# Nanobody variants against 6-carboxy-5,6,7,8-tetrahydropterin synthase

The target was 6-carboxy-5,6,7,8-tetrahydropterin synthase from Planctomycetota.

Target sequence: MFTITVQSTFSAAHALSIAGQKETLHGHDFVTTVEIQGDRLDQDGLVCDFHTAKAALEAILDEFNNSNLNEIGPFNQPAGGINPTAENIAKYIYSEMHSRLDAALEPHAKVTAVSVTESPGCATTYRP

Starting nanobody, numbered sequentially along the chain: QVQLVESGGGLVQPGGSLRLSCVASGFSESTEAPLYMGWFRQAPGKEREGLSRIHETRYGRTSYSDSVKGRFTISRDNAKNTVYLQMNSLKPEDTAVYYCARAVRNLVTGEKELYWGQGTQVTVSS

Nothing was measured at the bench; all structures and effects on binding are computed predictions.

1. The first design changed the binder's Arg61 to Trp in CDR2. The arginine had hydrogen-bonded to the backbone of target Glu63 and Asn65 and lain against Ile72. According to the prediction, the mutation made the nanobody worse at holding the target. No reliable pose emerged, possibly because a broad, rigid indole could not fit where the flexible arginine had. The starting design remained the incumbent.

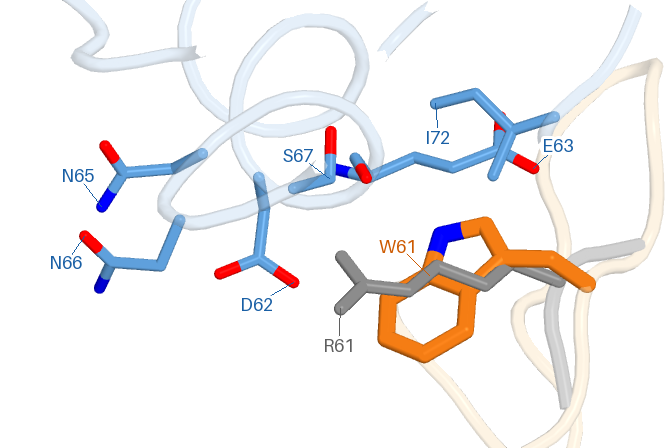
Arg61 to Trp laid onto the earlier design's pose, with the old side chain gray, the new one orange and target residues, including Glu63, Asn65 and Ile72, blue. Each close-up shows one of several predicted models, with close polar atoms joined by dashes; a bond that most other predictions lack is treated as absent in the text.

2. Tyr36 to Phe removed the hydroxyl from a CDR1 residue that only grazed target Asp62. Relative to the incumbent, this was predicted to be an equivalent binder, and it was not kept. Phe36 made no persistent contact, while binder Leu107 gained a main-chain hydrogen bond with target Thr52. The hydroxyl apparently contributed little.

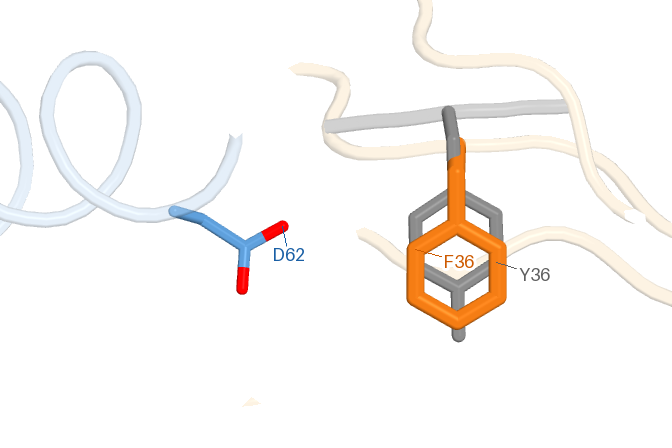
Tyr36 to Phe, with target Asp62.

3. Arg58 to Tyr replaced a CDR2 residue that formed a salt bridge with target Glu96. The mutation impaired predicted binding and was dropped. The complex could not be modelled with confidence, but a neutral ring was probably a poor substitute for a positive charge facing a carboxylate.

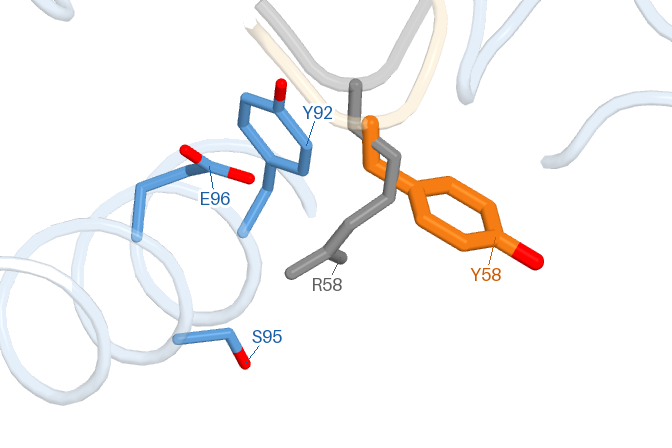
Arg58 to Tyr, with target Tyr92, Ser95 and Glu96.

4. Val108 to Arg lengthened a CDR3 side chain that had scarcely reached target His51. The model had this design holding the target better, and it became the incumbent. Arg108 hydrogen-bonded to His51 through its backbone, and binder Arg61 added packing against target Ser67. Since the new bond came from the main chain, the gain may have reflected how the loop sat more than the added charge.

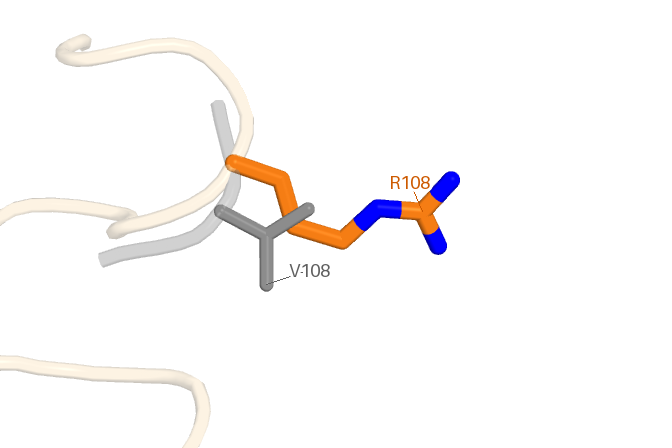
Val108 to Arg, with no target residue near enough to draw.

5. Arg58 to Glu reversed the charge on the binder's side of the salt bridge to target Glu96. The result was a poorer predicted binder than the incumbent, with no dependable pose. Repulsion between carboxylates was plausible, although the earlier tyrosine suggested that losing the arginine was costly in itself.

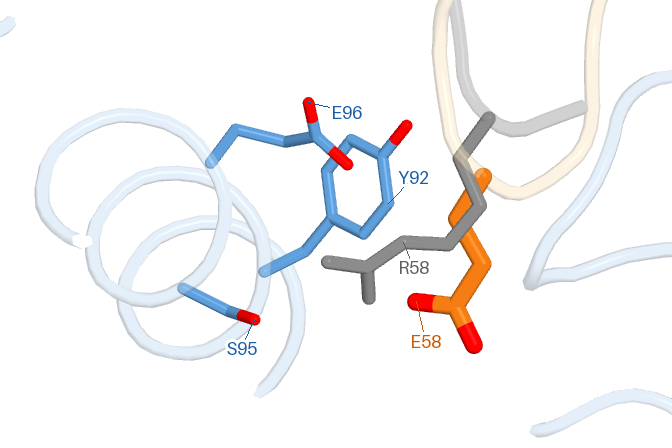
Arg58 to Glu, with target Tyr92, Ser95 and Glu96.

6. Arg61 to His shortened the residue that bonded to the target backbone and packed against Glu63, Ser67 and Ile72. Predicted binding hardly moved, so arginine stayed. His61 kept its own backbone bond to Glu63 and the packing with Glu63 and Ile72, while binder Leu107 settled against target Ala55. The arginine's side-chain hydrogen bonds thus seemed dispensable when a compact ring preserved most of the packing.

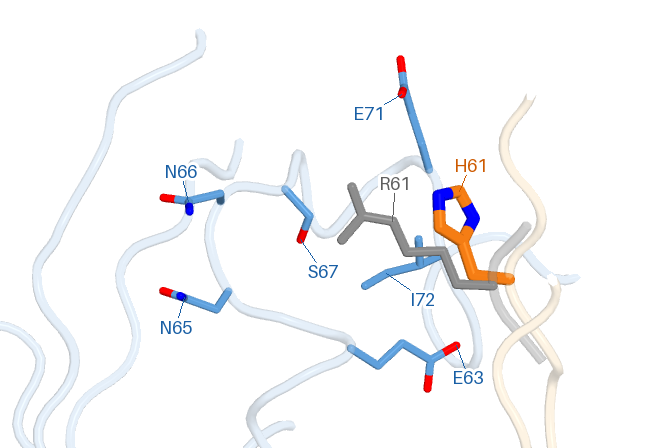
Arg61 to His, with target residues including Glu63, Ser67 and Ile72.

7. Arg61 to Trp was tried again, now alongside Arg108, replacing the same contacts with target Glu63, Asn65, Ser67 and Ile72. The prediction made the nanobody far worse at holding the target and gave no trustworthy pose. With histidine tolerated, size looked a likelier problem than lost charge.

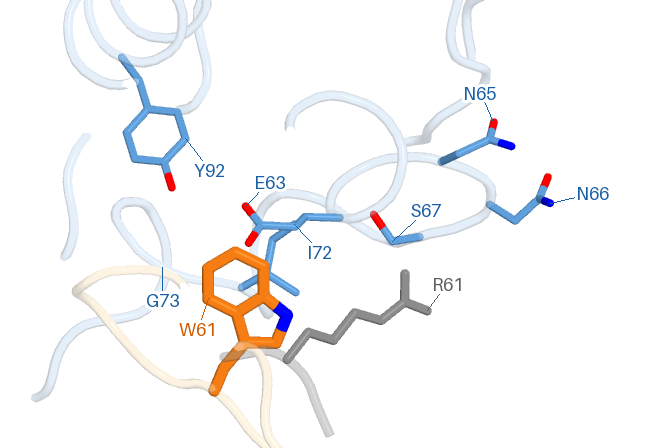
Arg61 to Trp, with target residues including Glu63, Ile72 and Tyr92.

8. Arg105 to Phe altered a CDR3 residue that rested on target Ala55 and Glu58 and formed a salt bridge with the latter. Against the incumbent, this was a far poorer binder in the model, which could not place it reliably. Phenylalanine cannot pair with a carboxylate, and its ring may also have crowded the target helix.

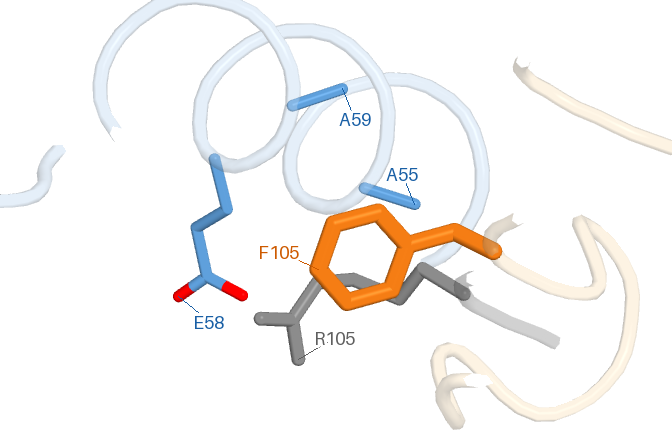
Arg105 to Phe, with target Ala55, Glu58 and Ala59.

9. Gly60 to Met added a side chain where CDR2 just brushed target Glu63. It severely impaired predicted binding, leaving no convincing pose to inspect. Glycine fits tight spaces and allows backbone angles that other residues resist, and either property could have mattered here.

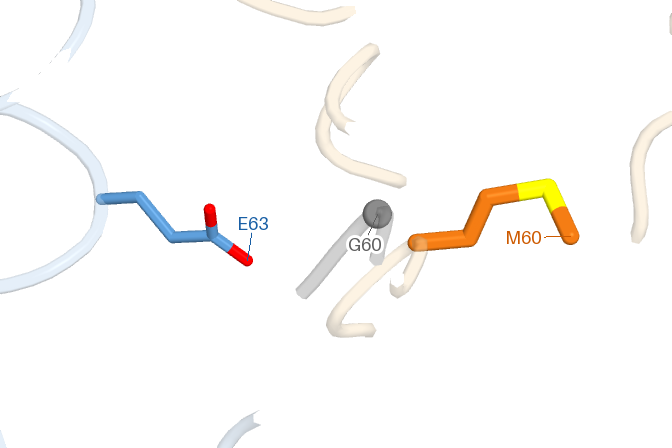
Gly60 to Met, with target Glu63.

10. Tyr59 to Asn removed a CDR2 ring that lay against target Gly73, Pro74, Gln77 and Tyr92. By the prediction, the nanobody became worse at holding the target. Its placement was uncertain, but a small polar amide probably could not cover the proline and tyrosine surfaces as a ring did.

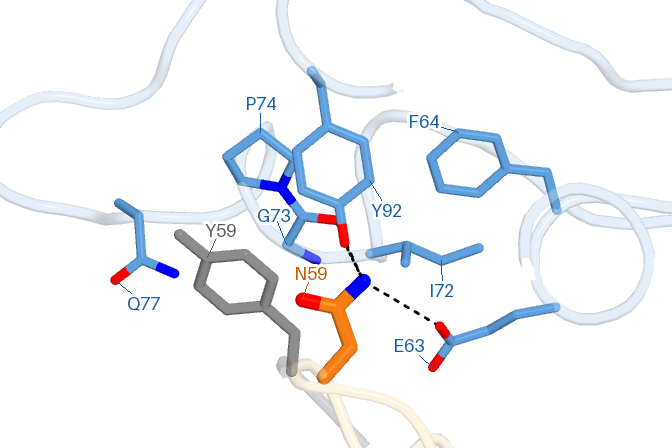
Tyr59 to Asn, with target residues including Gly73, Pro74, Gln77 and Tyr92.

11. Arg61 to Tyr put a phenol in place of the side chain contacting target Glu63, Asn65, Ser67 and Ile72. This was computed to be a far poorer binder than the incumbent, and no pose was well supported. Like tryptophan, tyrosine suggested that rings larger than histidine's did not fit beside this target loop.

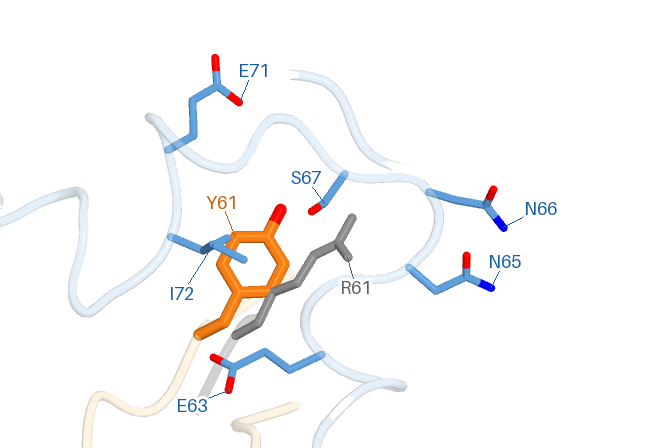
Arg61 to Tyr, with target residues including Glu63, Asn65 and Ile72.

12. Leu107 to Ile moved the branch point of a CDR3 side chain that only skimmed target His51, Thr52 and Ala55. It improved predicted binding and joined Arg108 in the incumbent. Ile107 packed against all three residues, and binder Ala33 also met Ala55, though Arg108 lost its backbone bond to His51. Branching nearer the main chain seemed to fit this stretch of helix more snugly.

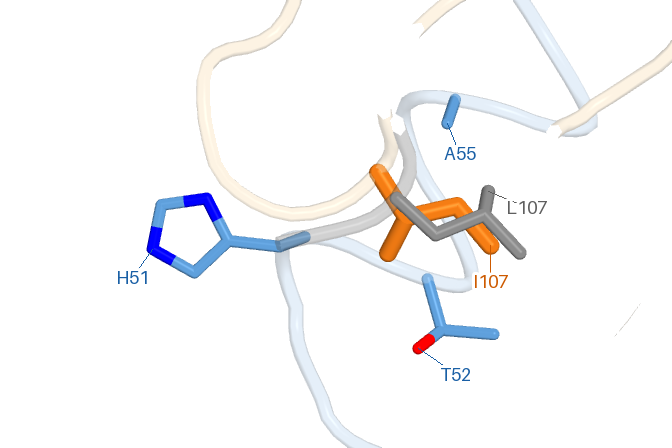
Leu107 to Ile, with target His51, Thr52 and Ala55.

13. Gly60 to Ile introduced a branched side chain at the glancing contact with target Glu63. The modelled nanobody was far worse at holding the target and had no reliable pose. Together with methionine, this implied little tolerance for bulk, although small replacements went untested.

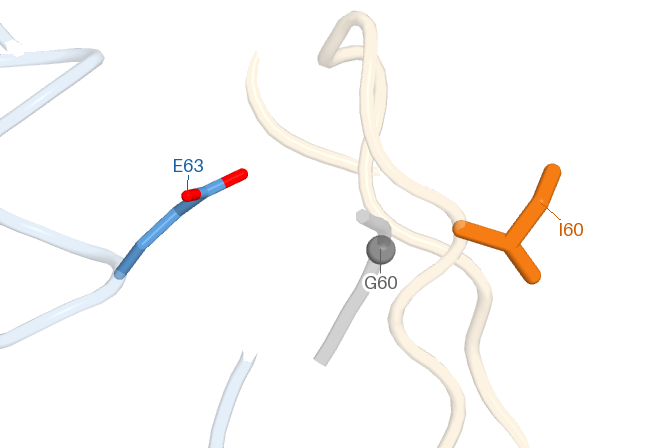
Gly60 to Ile, with target Glu63.

14. Tyr36 to Asn took away the ring that lightly touched target Asp62. Compared with the incumbent, the design was a poorer predicted binder. Asn36 still grazed Asp62, and binder Arg108 regained its backbone bond to target His51, so the contacts did not explain the loss. As phenylalanine had been tolerated, the ring may have supported the nanobody's own loops.

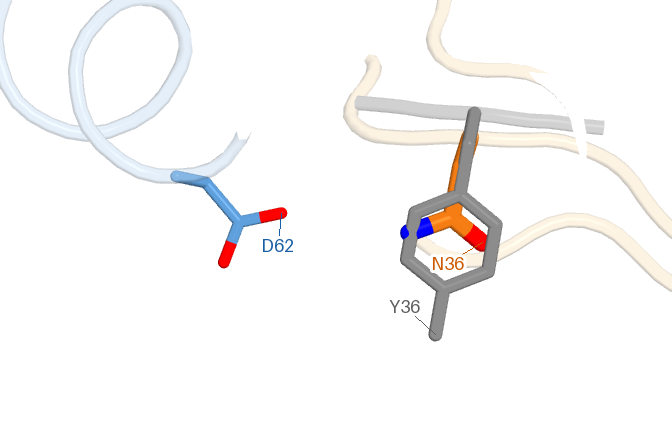
Tyr36 to Asn, with target Asp62.

15. Arg105 to Lys kept a positive charge at the contact with target Ala55 and Glu58. Computed binding improved, and this design became the incumbent. Lys105 retained both the packing and the salt bridge to Glu58. Elsewhere, binder Leu35 gained packing against target Asp62, while Ile107 lost its packing against Ala55. The slimmer cation may have let the loops settle differently, though its own contacts showed no clear advantage.

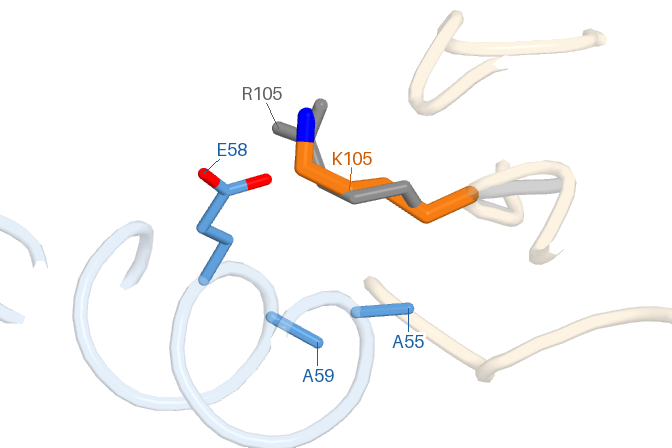
Arg105 to Lys, with target Ala55, Glu58 and Ala59.

16. Glu56 to Met neutralized a CDR2 residue whose backbone hydrogen-bonded to target Arg100. According to the model, this left the nanobody worse at holding the target. The backbone bond survived, but binder Leu35 no longer packed against target Asp62. The glutamate may have helped position the loops or offered a longer-range attraction to Arg100.

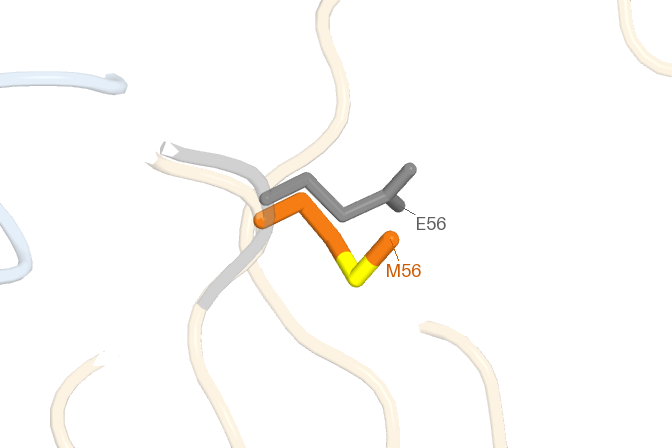
Glu56 to Met, with no target residue near enough to draw.

17. Tyr59 to Phe removed only the hydroxyl from the ring lying on target Gly73, Pro74, Gln77 and Tyr92. The design was predicted to match the incumbent and was not adopted. Phe59 kept all that packing, and hydrogen bonds appeared from the binder's Gly60 backbone to target Glu63 and from Arg61 to the target's Asn65 backbone. Set beside the asparagine result, this pointed to the ring as the useful part.

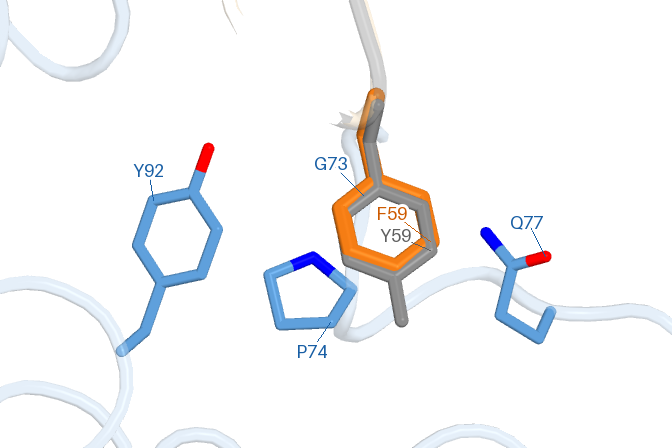
Tyr59 to Phe, with target Gly73, Pro74, Gln77 and Tyr92.

18. Arg108 to Met replaced a residue that by now formed a salt bridge with target Asp49 and both packed against and hydrogen-bonded to His51. Predicted binding was essentially unchanged, and arginine was retained. Met108 merely brushed His51, so those polar contacts apparently mattered less than they looked. Length and flexibility, which both residues have over valine, may have counted for more.

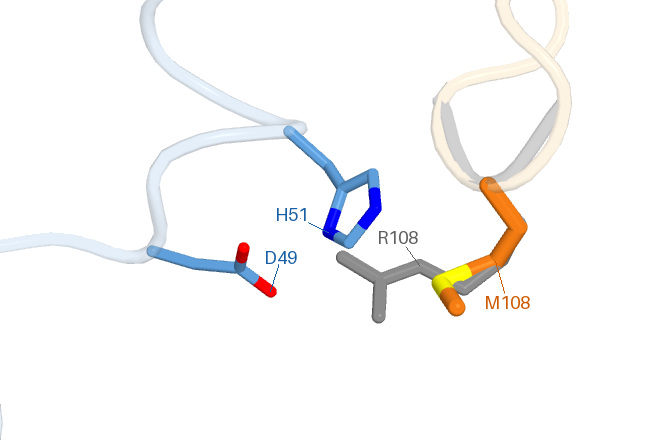
Arg108 to Met, with target Asp49 and His51.

The best design overall was design 15, which combined Val108 to Arg, Leu107 to Ile and Arg105 to Lys, all in CDR3. It was predicted to bind far better than the start, with moderate confidence in the modelled interface.

Final sequence: QVQLVESGGGLVQPGGSLRLSCVASGFSESTEAPLYMGWFRQAPGKEREGLSRIHETRYGRTSYSDSVKGRFTISRDNAKNTVYLQMNSLKPEDTAVYYCARAVKNIRTGEKELYWGQGTQVTVSS

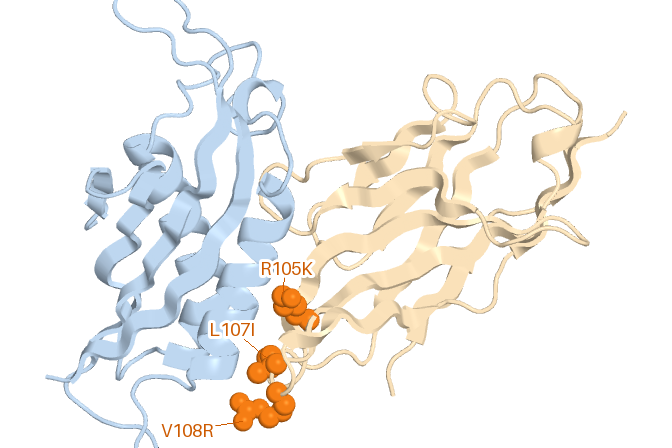
The final complex, with the target pale blue, the binder pale orange and the side chains that differ from the start as orange spheres.

Against this target, the predictions favored a CDR3 fitted closely to the helix carrying His51, Thr52, Ala55 and Glu58. That meant a positive charge at binder position 105, preferably lysine, and isoleucine over leucine at 107. Position 108 did best with a long side chain, not necessarily a charged one.

In CDR2, they favored Glu56 near target Arg100, Arg58 near target Glu96, and tyrosine or phenylalanine at 59 against target Pro74 and Tyr92. Around target Glu63, they preferred glycine at 60 and arginine or histidine at 61. Binder His55 and Thr57 also contacted Glu63 but were never varied. In CDR1, an aromatic ring at 36 was preferred despite making little contact.

The changes to avoid, by these predictions, were bulk at binder position 60, large rings at 61, phenylalanine at 105, tyrosine or glutamate at 58, methionine at 56, and asparagine in place of the rings at 36 and 59.